# Swapping side chains in a minibinder for a Moraxella Arm DNA-binding domain

The target was an Arm DNA-binding domain-containing protein from Moraxella, possibly just one domain of the full protein. The surface covered by the binder ran from a set of strands and their loops onto an adjoining helical stretch. It was rich in lysine and arginine, with scattered glutamates and a few exposed aromatic rings.

Target sequence: MIEVKTDKQIIALKADQKEYHAKVHGKPRLSIRVRATKKGETKEWVYRYTKNGHTHKEFLGNYPTVSMAMAFDKWQELNELISKDIDPKTHYAKQAKEKERQKKINSALSVWRGQKHSRGAKKTR

Starting binder, a helical minibinder of 77 residues: SLSAAVRARYRRLERVLAEYSFESEVVRRAKPIEEMSTSDLLDFLDDLQEAVYAAGANYEILYAIDDVRDAIRADLQ

Co-folded model of the target and the binder:
């Protein structure tokens, strides 16, 4: 079983013919999934948990874009959801849907305001 | 060559992408599932996943991508 603790150890992980997981030392349920791609390889933070007899995966982003510190913060958040008996999959799915709903609302409001007031939206970029 | 299970999971992925209005060159350039080999589909899923992470890591899209991969893995057993 491959286990990692440091950035050096993560950087040293190499793609193989089959994808594999390296456990993160001291962080139960957290691993790095190493997968060969046509462009080289990816190293993805994965959180695995069991709910109702089924294994589920949460995808936390790719190393090094998501650093160890960032992954550990996400790991703590997931642990808290689990401890509260909140299904992370349902929780994050609801967040994604709400974010998309807000985007659609904001877009519609911007068009409506422009038409009704005959003024452009404030430029803030 | 792609199984019915893989195609069903792929069609679900398409519905999720449409639900979130996900736009990417990866999606625009994709050939129809009927024309994809297993290798083509795996390459597409890799490219799509990269684009999804860059766009803010929509978890529901990521779940749907992994579901297609799971179906492919089951077929190769």
């Amino acid at each position: 079983m491959i286990e990692v603790k440091t950035d050096k150890q993560i950087i040293a992980l190499k793609a193989d013919q089959k994808e594999y997981h390296a456990k993160v030392h001291g962080k139960p349920r957290l691993s790095i999934r190493v997968r060969a791609t046509k462009k080289g390889e990816t190293k993805e933070w994965v959180y695995r948990y069991t709910k109702n007899g089924h294994t589920h995966k949460e995808f936390l982003g790719n190393y090094p874009t998501v650093s160890m510190a960032m992954a550990f913060d996400k790991w703590q958040e997931l642990n808290e959801l689990i401890s509260k008996d909140i299904d992370p999959k349902t929780h994050y799915a609801k967040q994604a849907k709400e974010k998309e709903r807000q985007k659609k609302i904001n877009s519609a409001l911007s068009v409506w305001r422009g038409q009704k007031h005959s003024r452009g939206a404030k430029k803030t970029r | 060559s792609l199984s019915a299970a893989v195609r069903a999971r792929y069609r679900r992925l398409e519905r999720v992408l449409a639900e979130y209005s996900f736009e990417s060159e990866v999606v625009r350039r994709a050939k129809p599932i009927e024309e994809m080999s297993t290798s083509d589909l795996l390459d597409f899923l890799d490219d799509l996943q990269e684009a999804v992470y860059a766009a803010g890591a929509n978890y529901e899209i990521l779940y749907a991508i992994d579901d297609v991969r799971d179906a492919i893995r089951a077929d190769l057993q």

The binder's helix 3 lay along the target's Arg35, the loop from Thr37 to Lys39, and Glu44. Helix 4 crossed the target's Arg33 and the strand from Lys57 to Phe59, reaching Lys89, Tyr92 and Ala93. From helix 1, the binder's Tyr20 rested against the target's Ala96, Lys97 and Glu100.

All structures here, and all verdicts on whether a swap helped, hurt or left binding alone, came from computation rather than measurement. Each trial made one swap in the working design, the best sequence up to that point, and was compared with it.

## Trial 1: Y53I

Y53I, in helix 3, was predicted to impair binding severely. The binder's Tyr53 had hydrogen-bonded to the target's Glu44 and lain against that residue, Gly61 and Asn62. Isoleucine is shorter, branched and without a hydroxyl, so it probably could replace neither the bond nor the flat ring. The variant could not be placed reliably on the target and was dropped.

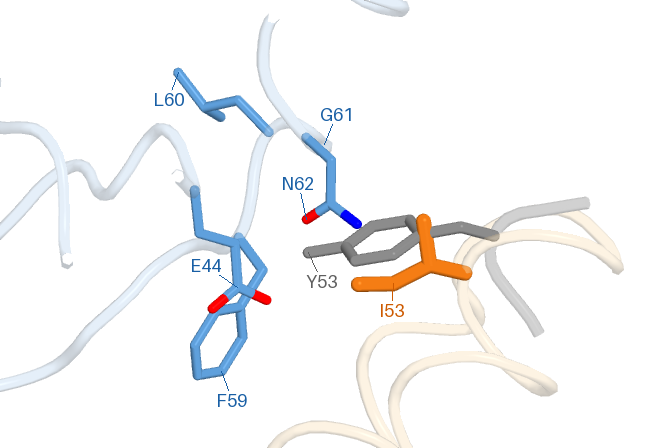
Y53I beside the target's Glu44, Gly61 and Asn62, with the old side chain in gray, the new one in orange and target residues in blue. Here and below, any dashes link polar atoms that lie close in one sampled model; the description keeps to bonds found in a majority of the models.

## Trial 2: D43R

Predicted binding fell sharply with D43R. The binder's Asp43, in helix 3, had leaned against the target's Lys38. Arginine brought a positive charge toward a loop carrying both Lys38 and Lys39, making repulsion a likely cause, although no dependable model of the complex emerged. Aspartate stayed.

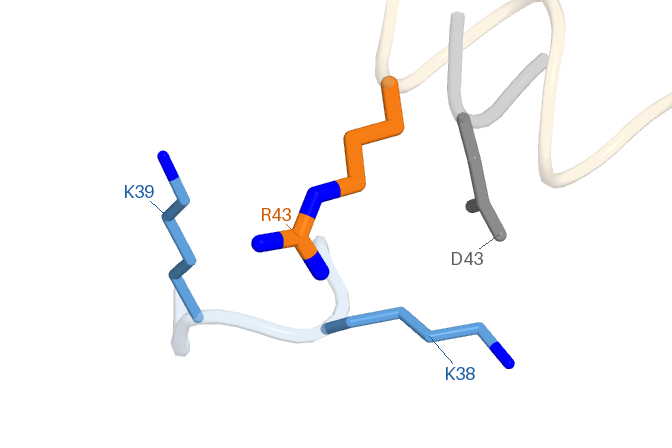
D43R near the target's Lys38 and Lys39.

## Trial 3: E19K

E19K, in helix 1, greatly reduced predicted binding. The binder's Glu19 had only grazed the target's Lys97, Glu100 and Lys104, and the variant's placement was uncertain. Such light contacts hardly explained the loss, but charges act over a distance, and the nearby lysines may have repelled the new one. The swap was discarded.

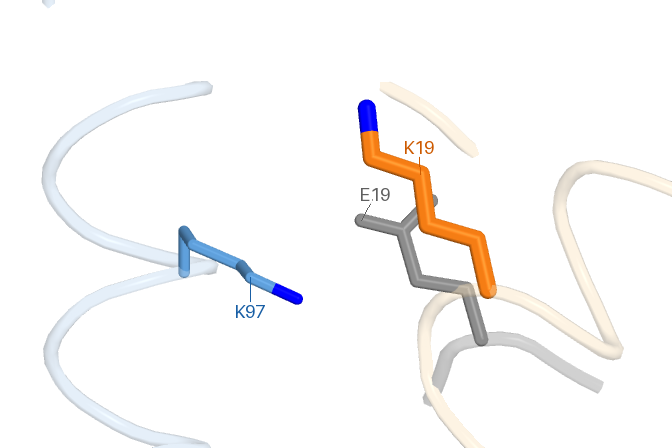
The binder's E19K swap near the target's Lys97.

## Trial 4: D66N

D66N was predicted to impair binding heavily. In helix 4, the binder's Asp66 had formed salt bridges with the target's Arg33 and Lys57 while touching Phe59. Asparagine has nearly the same shape but is neutral, which pointed to the charge as the important feature. No trustworthy bound arrangement was found, and Asp66 was retained.

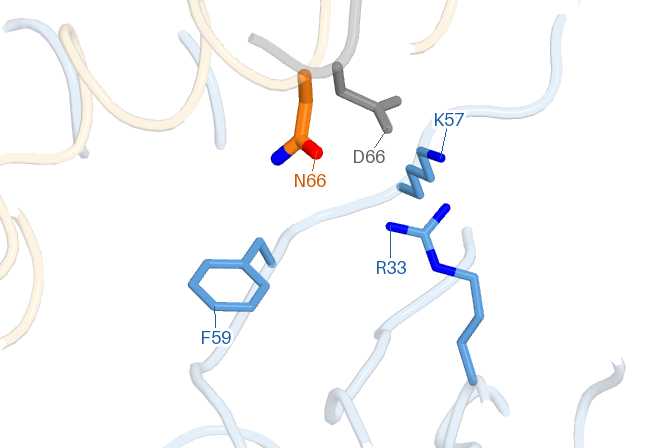
D66N with the target's Arg33, Lys57 and Phe59.

## Trial 5: Y53G

With Y53G, predicted binding was reduced. Glycine removed the side chain that had met the target's Glu44, Gly61 and Asn62, and the binder's position became uncertain. The loss was smaller than with isoleucine, for reasons the contacts did not reveal, but both results suggested a need for tyrosine's ring, its hydroxyl or both. Tyr53 remained.

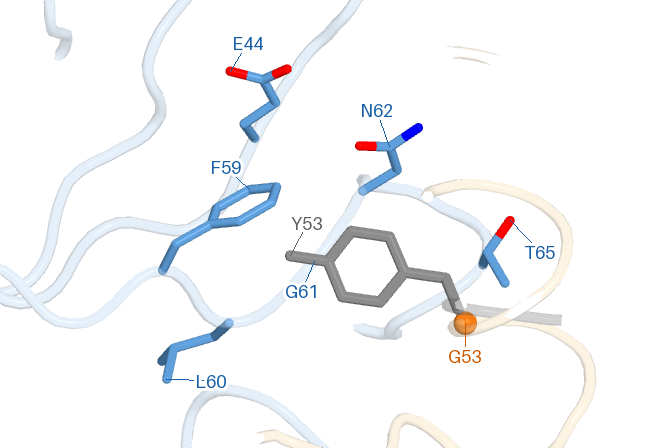
Y53G beside the target's Glu44, Phe59, Gly61 and Asn62.

## Trial 6: E60D

The swap E60D lowered predicted binding. The binder's Glu60, in helix 4, had rested on the target's Ala93. Aspartate keeps the charge but is a carbon shorter and less suited to a helix, so reach or helix stability may have suffered. With no reliable complex to separate these explanations, the cause stayed open. Glutamate was kept.

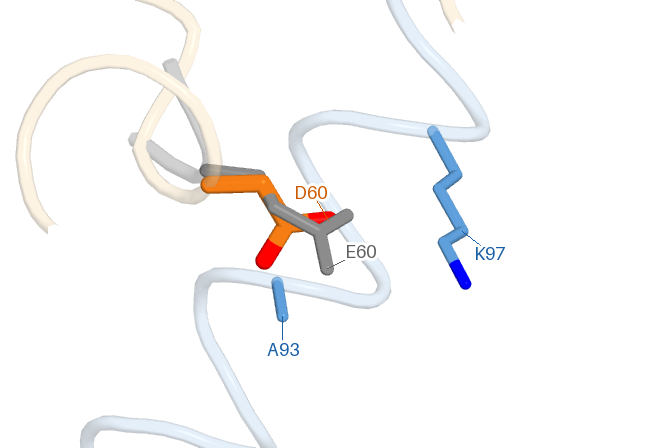
E60D near the target's Ala93 and Lys97.

## Trial 7: Y63R

Y63R was predicted to impair binding. The binder's Tyr63, in helix 4, had hydrogen-bonded to the target's Glu58 and lain against Glu58, Phe59 and Lys89. Arginine could in principle pair with that glutamate, but the target's Lys57 and Lys89 were close and may have opposed it. The variant had no well-defined placement and was set aside.

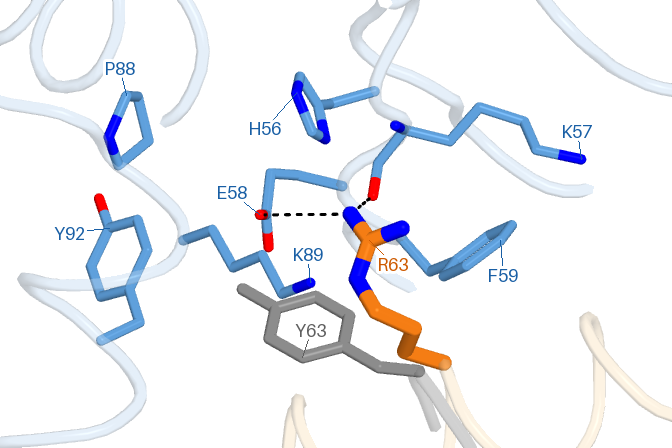
Y63R among the target's Lys57, Glu58, Phe59 and Lys89.

## Trial 8: Y59T

Predicted binding improved greatly with Y59T. Near the start of helix 4, the binder's Tyr59 had sat against the target's Tyr92, and threonine kept that contact with a much smaller side chain. The contacts alone did not explain so large a gain; perhaps the bulky ring had kept the helix from settling comfortably. Y59T entered the working design.

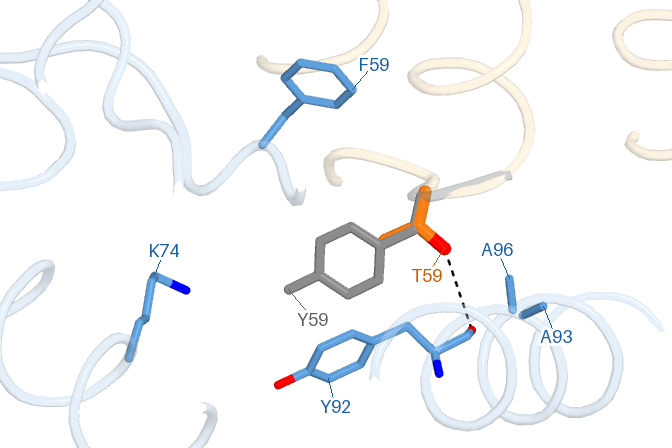
The binder's Y59T swap near the target's Phe59, Tyr92, Ala93 and Ala96.

## Trial 9: D66L

D66L caused a large drop in predicted binding. Leucine might have suited the target's Phe59, but it could not reproduce the salt bridges from the binder's Asp66 to the target's Arg33 and Lys57. The variant could not be docked with any certainty and was rejected. Polar and nonpolar replacements had now both fared badly, strengthening the case for a negative charge.

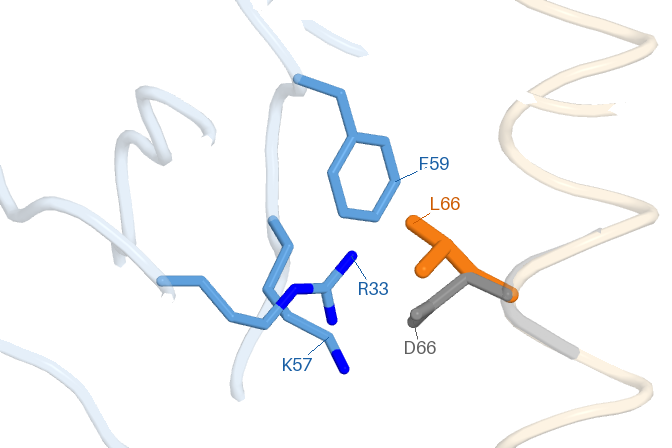
D66L, laid onto the earlier design's pose, with the target's Arg33, Lys57 and Phe59.

## Trial 10: R73D

R73D was predicted to improve binding. The binder's Arg73, in helix 4, had made a salt bridge with the target's Glu19, but it also sat near the target's positively charged Arg33 and Lys57. Aspartate made no lasting contact with the target. Relief from repulsion therefore seemed to outweigh the lost salt bridge, a reminder to judge a charge by all its neighbors. R73D joined Y59T in the working design.

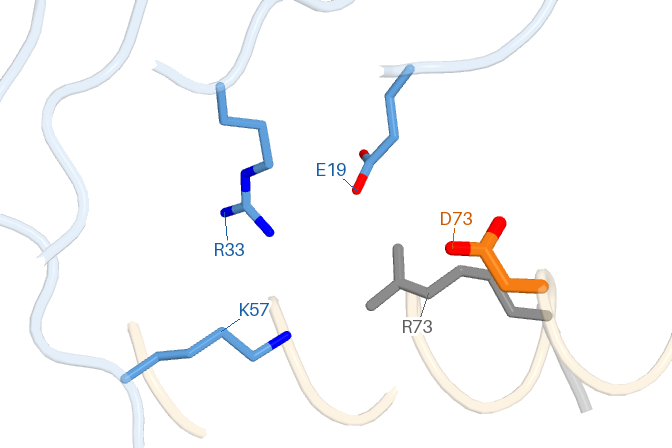
R73D with the target's Glu19, Arg33 and Lys57.

## Trial 11: D47Q

Predicted binding was reduced by D47Q. In helix 3, the binder's Asp47 had formed a salt bridge with the target's Lys38, whereas neutral glutamine found no steady partner. Together with D43R, this suggested that the target's lysine-bearing loop favored acidic neighbors. The swap was not adopted.

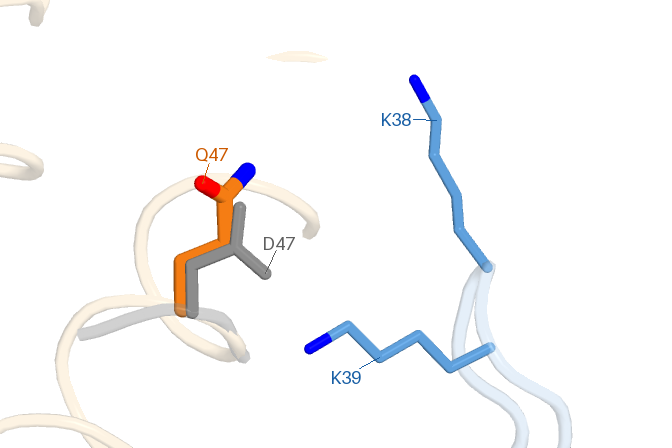
D47Q near the target's Lys38 and Lys39.

## Trial 12: Y63P

Y63P was predicted to impair binding substantially. Proline still touched the target's Phe59 but gave up tyrosine's contacts with Glu58 and Lys89. Farther away, the binder's Tyr20 lost the target's Ala96 and Glu100, and the binder's Asp70 lost its salt bridge to the target's Lys57, although the binder's Asp43 regained contact with the target's Lys38. Proline breaks a helix's backbone hydrogen bonding, so these scattered changes may have reflected a distorted helix 4. The variant was dropped.

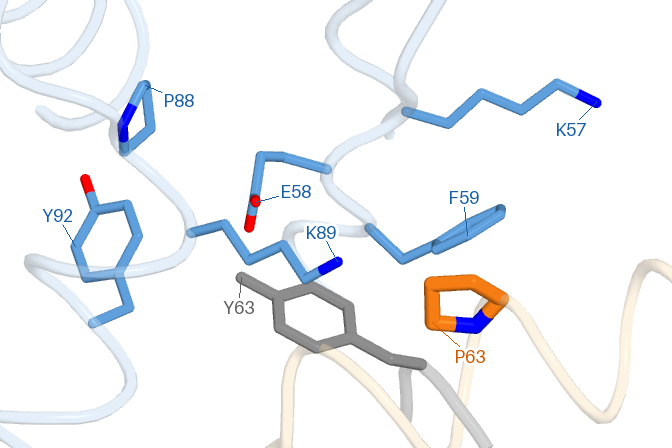
Y63P among the target's Lys57, Glu58, Phe59 and Lys89.

## Trial 13: Y63N

Y63N left predicted binding essentially unchanged. Asparagine retained only the contact with the target's Phe59, but the binder's Thr59 now hydrogen-bonded to the target's Glu58, the former partner of the binder's Tyr63. That exchange may have offset the loss, and the aromatic ring appeared dispensable. With no clear gain, the working design kept Tyr63.

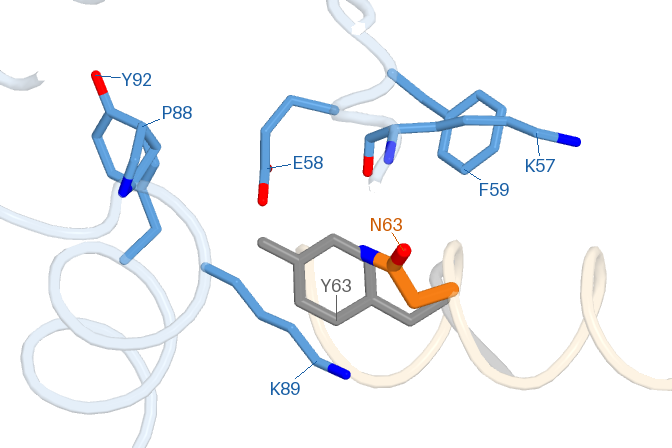
Y63N among the target's Glu58, Phe59, Lys89 and Tyr92.

## Trial 14: N58D

For N58D, predicted binding was reduced. This binder position, in the loop before helix 4, only brushed the target's Ala96 with either side chain. The visible change lay elsewhere: the binder's Tyr20 lost its contacts with the target's Ala96, Lys97 and Glu100. The new charge may have shifted how helix 1 met the target, so added acid was not favored everywhere on this basic surface. Asn58 stayed.

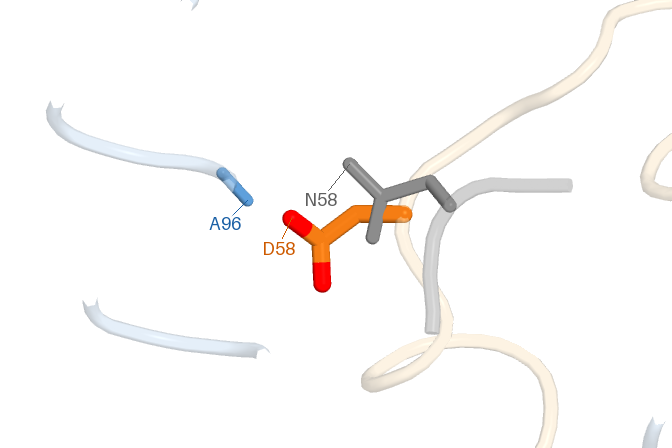
N58D near the target's Ala96.

## Trial 15: Y63S

Y63S was predicted to improve binding. Serine gave up tyrosine's bond to the target's Glu58 and its broad packing, and instead hydrogen-bonded to the target's Lys89. The binder's Thr59 again took up a hydrogen bond to the target's Glu58. Since asparagine had allowed that same bond without a gain, the advantage plausibly came from the bond to Lys89 or from serine's smaller size. Y63S was carried forward.

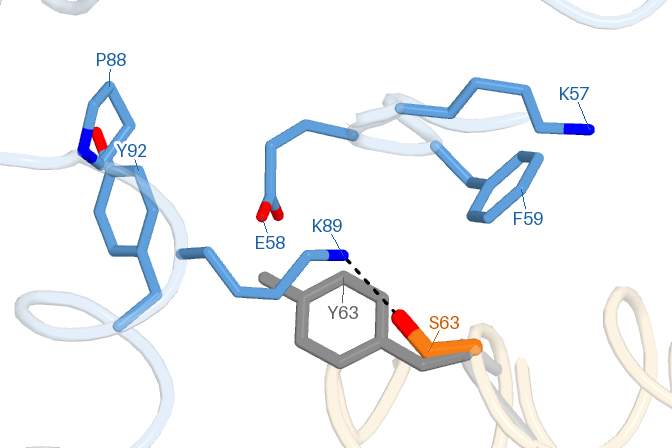
Y63S among the target's Glu58, Phe59, Lys89 and Tyr92.

## Trial 16: I33L

Predicted binding was about the same after I33L. The binder's Ile33 lay in a loop, and neither it nor leucine made steady contact with the target. Exchanging similar hydrophobic side chains away from the interface gave little reason to expect a change. Isoleucine was left in place.

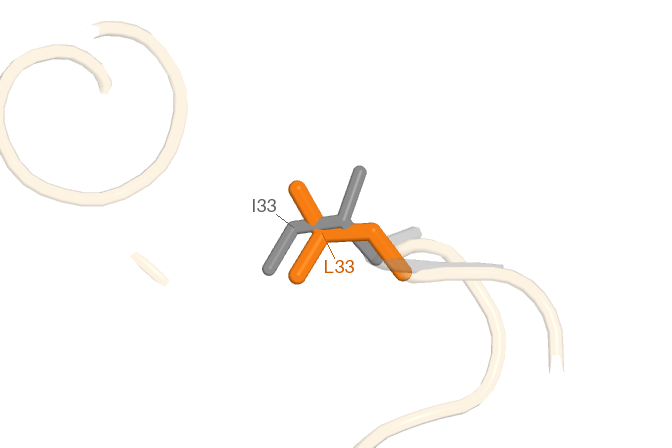
I33L, with no target residue close enough to be drawn.

## Trial 17: L62M

L62M made no appreciable difference to predicted binding. The binder's Leu62, in helix 4, had pressed against the target's Phe59, and methionine did likewise. Either nonpolar side chain seemed able to cover the ring, and the working design kept leucine.

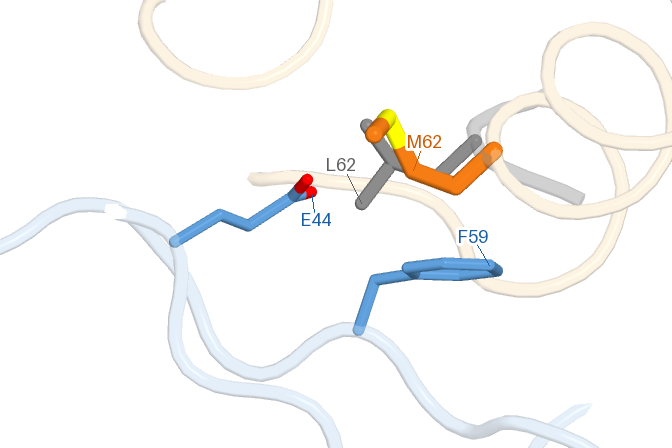
L62M beside the target's Glu44 and Phe59.

## The final design

The best design overall carried Y59T+Y63S+R73D, all in helix 4. Its predicted binding was greatly improved over the start, and its interface was modelled with confidence.

Final sequence: SLSAAVRARYRRLERVLAEYSFESEVVRRAKPIEEMSTSDLLDFLDDLQEAVYAAGANTEILSAIDDVRDAIDADLQ

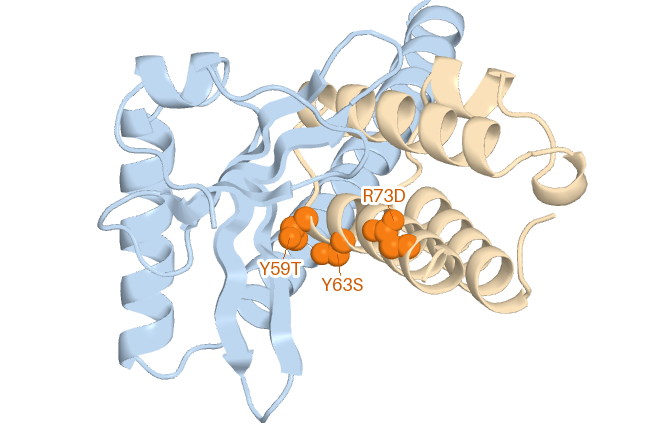
The whole final complex, with the target in pale blue, the binder in pale orange and the side chains that differ from the start as orange spheres.

## What the target wanted from a binder

The predictions favored acidic side chains facing the target's basic strands and loop. The clearest case was the binder's Asp66, paired with the target's Arg33 and Lys57. Aspartate was also preferred at binder positions 43 and 47, near the target's Lys38, although Asp47's salt bridge was absent from the final model. At position 73 it beat arginine despite lying near the target's Glu19. The binder's Asp46, Glu50 and Asp70 formed salt bridges with the target's Arg35, Lys39 and Lys57, respectively, but were never varied.

Elsewhere, size and shape appeared to matter. The models favored tyrosine at binder position 53, against the target's Glu44, Gly61 and Asn62, and glutamate at position 60, against the target's Ala93. Leucine or methionine served at position 62, over the target's Phe59. Small hydroxyl-bearing side chains did best at positions 59 and 63, where threonine and serine bonded to the target's Glu58 and Lys89. The binder's Tyr20 was never swapped, but its contacts with the target's helix were lost in variants predicted to bind less well.

The predictions argued against positive charge at binder positions 19, 43, 63 and 73, neutral replacements at 47 and 66, aspartate at 58 and 60, and proline at 63 within helix 4.